# Nanobody mutants against a stress-response A/B barrel domain-containing protein

Target sequence: MFLHVVMLQLSDAADARFHGRVQAYCQRILAECDGVAGYAFRQNAASRSDGLTHAVVAAFADSPAHDRYQVSAAHQEMKAYMAGFIERLVVFDGEIPTFA

Starting nanobody: QVQLVESGGGVVQPGRSLRLSCAASGFNFITGLMGWYRQAPGKQRELVASINVPNNKTNYADSVKGRFTISRDNSKNTMYLQMNSLKPEDTAVYYCATHAVPPGSRVIRLHWGQGTQVTVSS

The predicted pose of the binder on its target:
Amino acid sequence: MFLHVVMLQLSDAADARFHGRVQAYCQRILAECDGVAGYAFRQNAASRSDGLTHAVVAAFADSPAHDRYQVSAAHQEMKAYMAGFIERLVVFDGEIPTFA
Amino acid sequence: QVQLVESGGGVVQPGRSLRLSCAASGFNFITGLMGWYRQAPGKQRELVASINVPNNKTNYADSVKGRFTISRDNSKNTMYLQMNSLKPEDTAVYYCATHAVPPGSRVIRLHWGQGTQVTVSS
């Protein structure tokens, strides 16, 4: 399994419209990209967050599935929309044991 | 330090053209998106046009498609917005923005220019 996590600081400009559109993009990615086991945008619940308020958390069957997602229309459109609302980010990409 | 410097704004009549420039400097590398945003008085800042840096794919707001063209000069880290057939509704402060890694950092941060005024009126 290939894990993709983007931890980000969301701008105060992100309102209900932003969150609705991001949820719609998550659904498009789940519908349009093969090999996606999960894809979600969630608020960070940790107190030890370094101000990283939200995360995109995604699991792919393998690294090639992640590569196809990266160039997909749904991801490119989501990335273009979200970019101006993301103050900073860090990324984890890596193979992990299959979750039972 | 990361710097984004816009130029090319001004006052023009409807139907005329302007070309905006954004020169970026002071970073280890640019990643993600480079883009133009605008904000009219009393409105939210909106994406006008963007370039996905890795593959140069462009994206446009519906309100500017066919009239505006974003481009970049890879050798100079300069981005352009060609604005044709300008309308009064295009009146706004225009900002360039990019995600970049500043010197001495491993964190990707969003950087904004100071903005340039575009006014379209008779």

The site on this stress-response A/B barrel domain-containing protein comprises a helical surface between Q70 and G84, the loop residue I86 and a strand from E87 to V90. The nanobody meets the helical surface with L33 of CDR1, framework Y37, and N52 and N59 of CDR2. In CDR3, H99 reaches the helix end, while residues 107 to 110 follow the strand. Both chains are numbered sequentially, without an antibody scheme. All structures and binding effects described here are computed, and none has been measured.

## N55->Y

The CDR2 mutation N55->Y improves the modelled interface. Asparagine only grazes target Q76, whereas tyrosine rests against target Q70 and V71, probably because its ring reaches farther. Binder N52 also gains packing against target Q76. This mutant becomes the current lead.

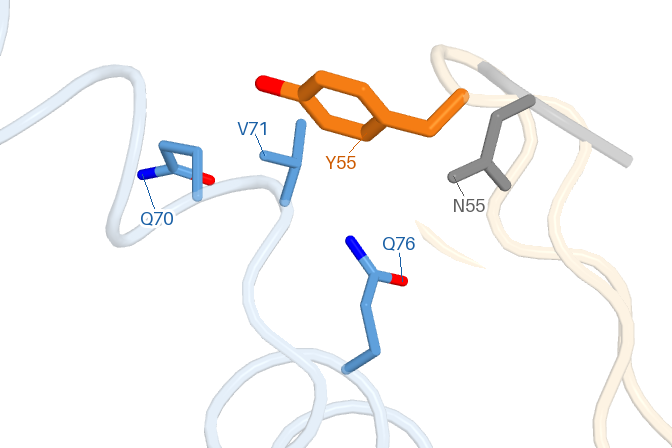
N55->Y is shown with the old side chain in gray, the new in orange, and target Q70, V71 and Q76 in blue. In every panel, a dashed line is a polar contact in that particular model; only those that persist from model to model count as bonds in the text.

## Y55->L

Y55->L is a poorer predicted binder than the current lead. Leucine still meets target V71 but misses Q70, and binder N52 loses its packing against target K79. A shorter aliphatic group seems to cover this patch less well, so tyrosine stays.

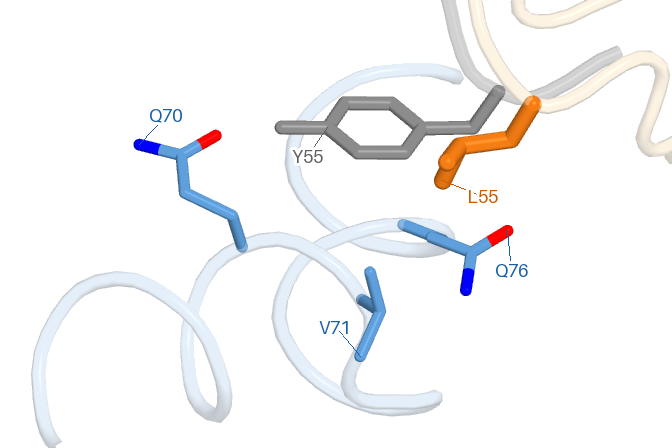
Y55->L is shown beside target Q70, V71 and Q76.

## L110->H

With L110->H in CDR3, predicted binding is greatly reduced. Leucine lies against target G84, I86 and E87 and pairs with the E87 backbone. The mutant cannot be placed reliably, perhaps because a polar ring fits this spot poorly.

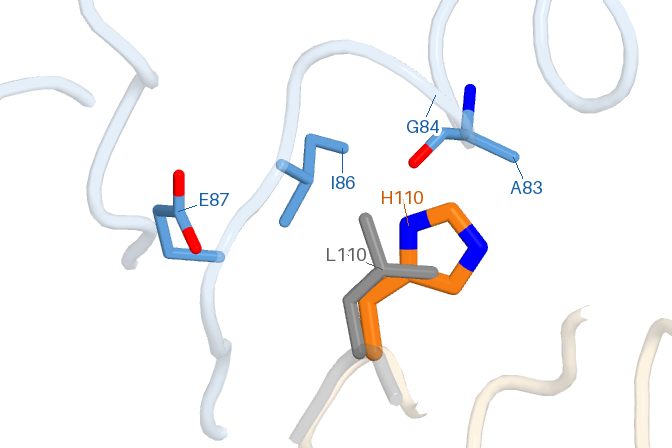
L110->H appears with target A83, G84, I86 and E87.

## N52->Y

N52->Y comes out far behind in the prediction. Asparagine hydrogen-bonds to target Q76 and contacts both Q76 and K79, but tyrosine retains only K79. The ring is probably too bulky for this polar contact.

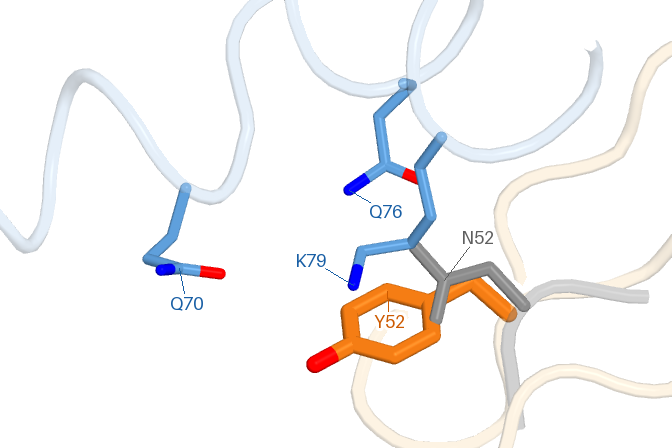
N52->Y is drawn near target Q70, Q76 and K79.

## Y55->Q/H99->Y/I108->H

The modelled interface deteriorates sharply with Y55->Q/H99->Y/I108->H. In the current lead, Y55 covers target Q70 and V71, H99 bonds to the target I86 backbone, and I108 pairs with target L89. The mutant has no dependable pose, and the loss cannot be assigned to one mutation.

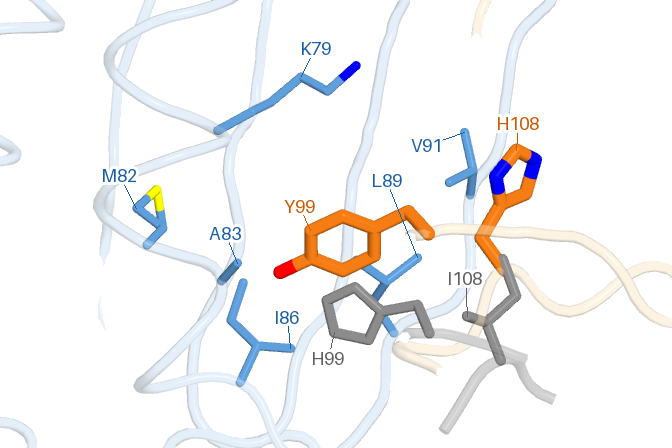
H99->Y and I108->H appear with target K79, A83, I86 and L89.

## V107->P

V107->P is expected to be a much weaker binder. This CDR3 valine sits against target R88 and V90, while the mutant's placement is uncertain. Proline restricts the backbone and may distort the neighbouring segment that pairs with the target strand.

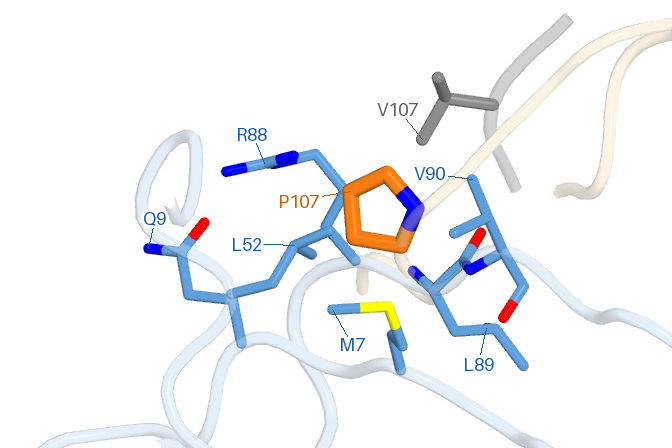
V107->P is laid onto the earlier pose, near target R88, L89 and V90.

## H99->Q

Predicted binding is reduced by H99->Q. Histidine contacts target A83 and bonds to the I86 backbone, whereas glutamine merely brushes target K79, A83 and L89. Binder L33 and L110 also lose packing, suggesting that the histidine helps seat the surrounding interface.

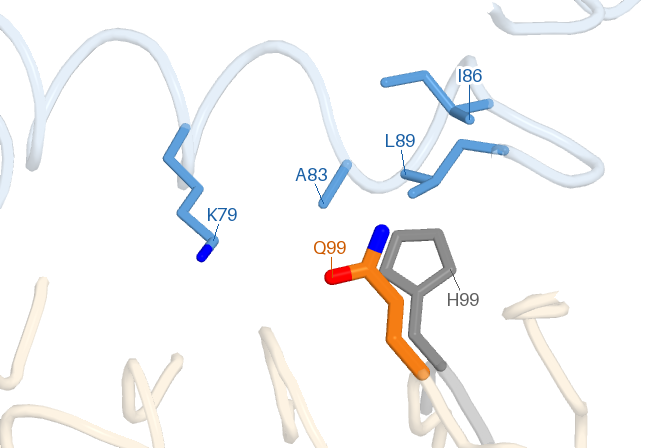
H99->Q is shown among target K79, A83, I86 and L89.

## N52->Q/H99->I/R109->Y

N52->Q/H99->I/R109->Y is a far poorer predicted binder. It removes a positive charge near target R88, but also alters the side chains that bond to target Q76 and I86. With no trustworthy pose, the contacts cannot show which change matters.

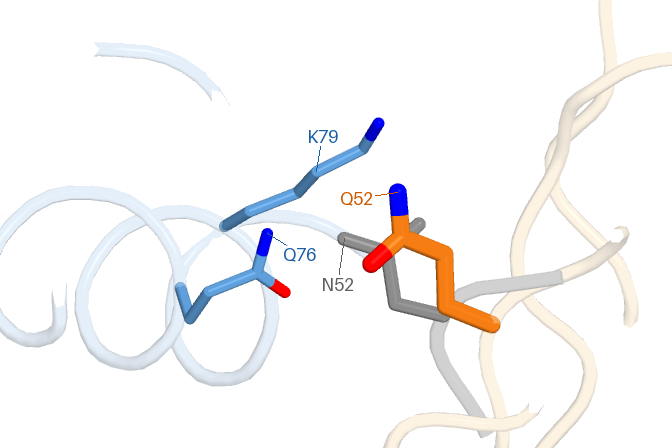
N52->Q is laid onto the earlier pose beside target Q76 and K79.

## L33->D

The CDR1 mutant L33->D comes out behind in the prediction. Aspartate forms a salt bridge with target K79 but gives up leucine's packing against K79, A80 and A83, and binder N52 loses packing against target Q76. The charge pair apparently cannot replace that nonpolar cover.

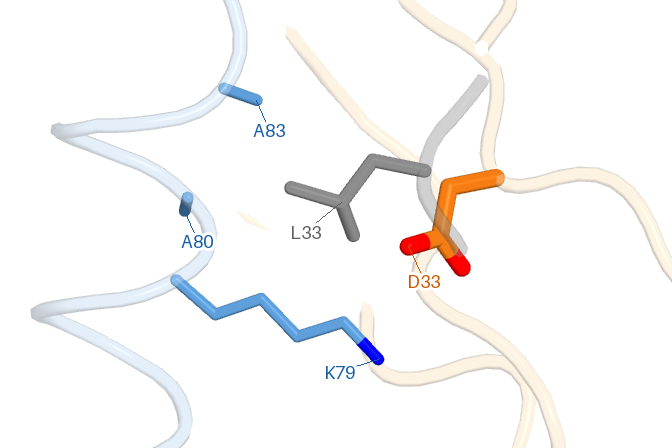
L33->D appears with target K79, A80 and A83.

## N52->D

N52->D comes out ahead in the prediction. Aspartate, nearly identical to asparagine in shape, keeps the hydrogen bond to target Q76 and the packing against Q76 and K79, and adds a salt bridge to K79. The charge probably helps here because it costs no existing contact. The current lead now carries D52 and Y55.

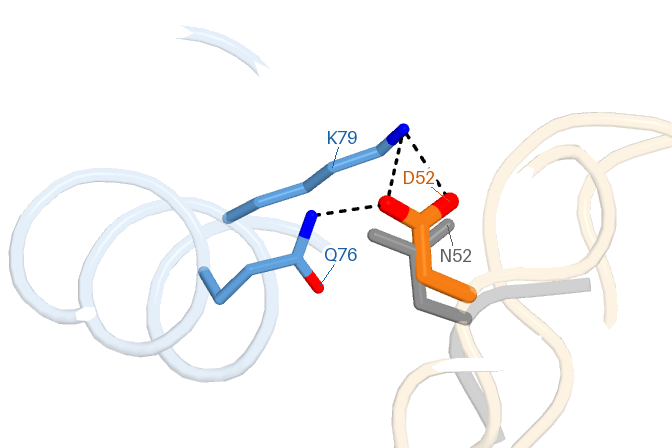
N52->D is shown beside target Q76 and K79.

## G32->R/L33->D/I108->L

Predicted binding is greatly reduced for G32->R/L33->D/I108->L, which yields no reliable complex. It introduces a positive charge near target K79, repeats the unfavourable aspartate at binder position 33, and reshapes the side chain against target L89. Any of these may contribute.

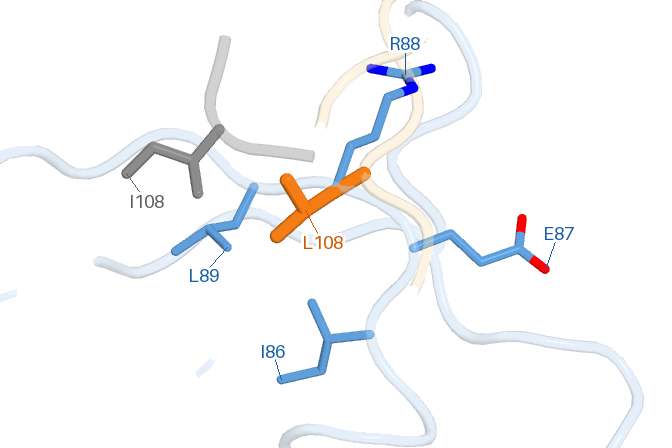
I108->L is laid onto the earlier pose along target I86 to L89.

## Y55->E/K57->Y/H99->I

Y55->E/K57->Y/H99->I falls far behind in the prediction. In the current lead, Y55 and K57 together cover target Q70, V71 and Q76, while H99 touches target A83 and L89 and bonds to I86. The mutant's pose is unresolved, as is each mutation's share of the loss.

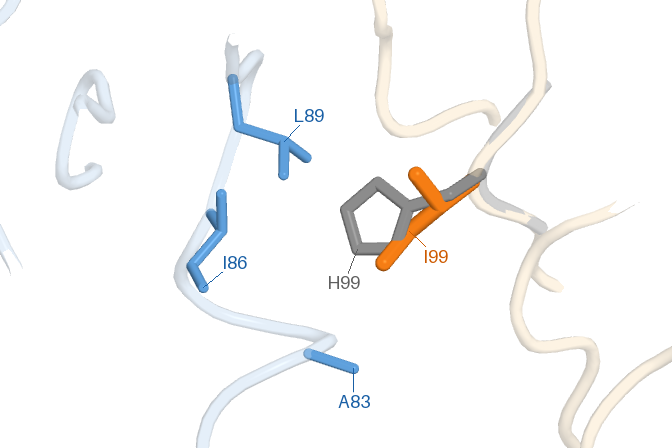
H99->I is laid onto the earlier pose near target A83, I86 and L89.

## H99->W

With H99->W, the modelled interface deteriorates severely. No convincing pose emerges, but tryptophan is plausibly too large to fit beside target A83 and L89 while preserving the bond to I86.

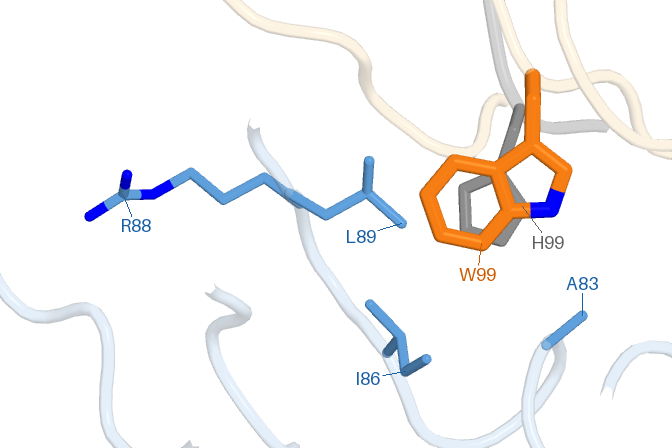
H99->W appears with target A83, I86, R88 and L89.

## G32->F/V107->Y/R109->T

G32->F/V107->Y/R109->T is a far better predicted binder. Where glycine scarcely reaches target K79, binder F32 lies against K79, A83, I86 and L89 and makes a backbone hydrogen bond to K79. Binder Y107 keeps contact with target R88 and V90 and adds a hydrogen bond to target D50. Binder T109 still meets target R88, without arginine's like charge, although binder H99 loses target L89. Added burial and reduced repulsion are both plausible causes, but neither is isolated. All three mutations enter the current lead.

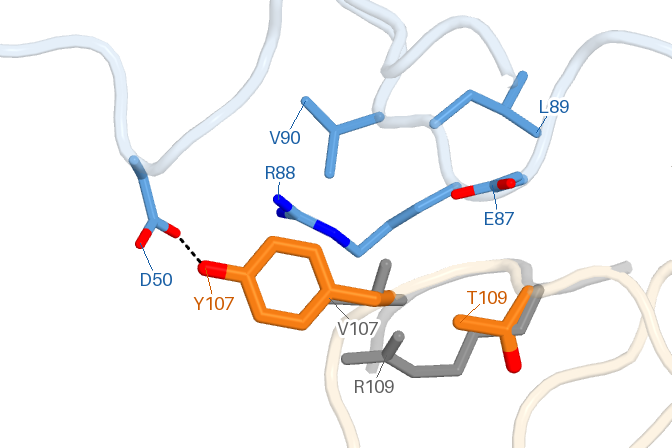
V107->Y and R109->T are shown with target D50 and E87 to V90.

## Y107->I

Y107->I leaves predicted binding essentially unchanged. Isoleucine loses the bond to target D50 but contacts target R88, L89 and V90, and binder H99 regains L89. The hydrogen bond thus seems dispensable or offset by packing. The current lead keeps tyrosine.

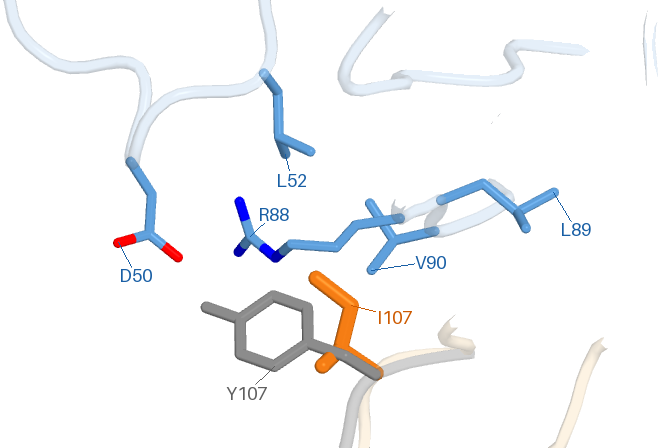
Y107->I is drawn near target D50, R88, L89 and V90.

## I108->M

I108->M is expected to be a weaker binder. Methionine preserves both backbone pairing and packing with target L89, yet binder F32 loses target A83 and I86, and binder L33 loses A83. The longer, unbranched chain may shift how CDR1 sits.

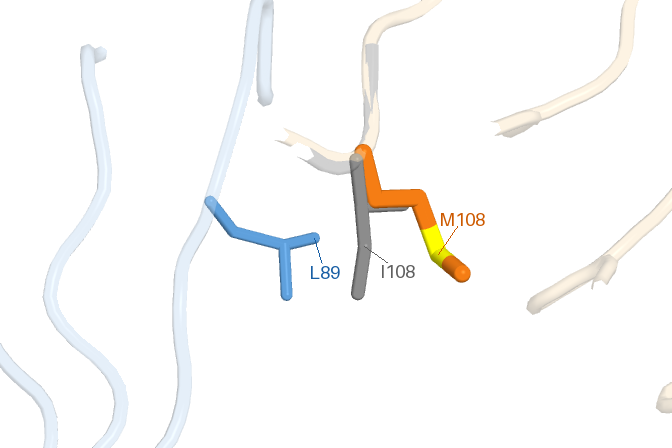
I108->M is shown beside target L89.

## Y55->R

The modelled interface deteriorates with Y55->R. Arginine finds no lasting contact to replace those with target Q70 and V71. Binder H99 regains target L89, but binder F32 loses packing against target K79, A83 and I86. A flexible, charged chain appears a poor substitute for the ring, which is retained.

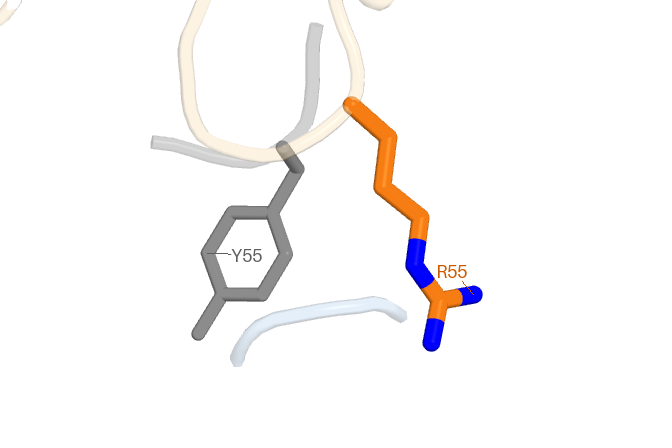
Y55->R is shown with the old binder laid onto the new pose and no target residue close enough to draw.

## What the predictions favor

The best design carries G32->F/N52->D/N55->Y/V107->Y/R109->T. It is a far better predicted binder than the starting nanobody, and its interface is modelled with confidence.

Its sequence: QVQLVESGGGVVQPGRSLRLSCAASGFNFITFLMGWYRQAPGKQRELVASIDVPYNKTNYADSVKGRFTISRDNSKNTMYLQMNSLKPEDTAVYYCATHAVPPGSRYITLHWGQGTQVTVSS

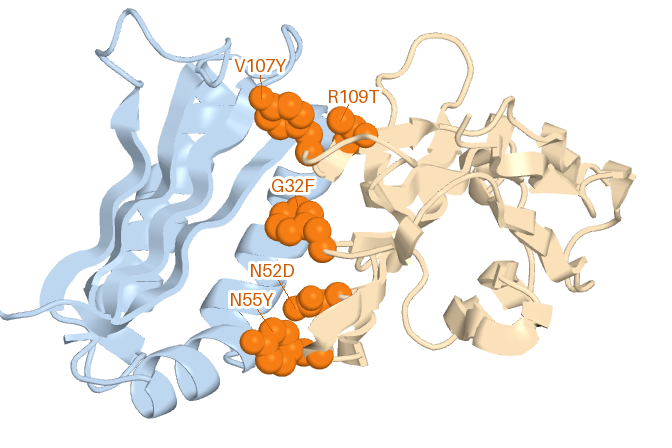
The final complex shows the target in pale blue, the binder in pale orange and the mutated side chains as orange spheres.

Against the target's helical surface, the predictions favor a tyrosine ring at binder position 55, a compact aspartate at 52 to pair with target K79, and a nonpolar leucine at 33. Where helix gives way to strand, they favor histidine at binder position 99 for its bond to the target backbone and, as part of a combined change, phenylalanine at 32.

Along the strand, binder I108 and L110 supply backbone pairing and branched hydrophobic side chains. Binder position 107 accepts tyrosine or isoleucine, and a neutral threonine at 109 appears to suit target R88, though it is not tested alone.

The predictions disfavor proline at binder position 107, histidine at 110, methionine at 108, leucine or arginine at 55, bulky rings at 52 or 99, and a salt bridge gained at the expense of packing at 33.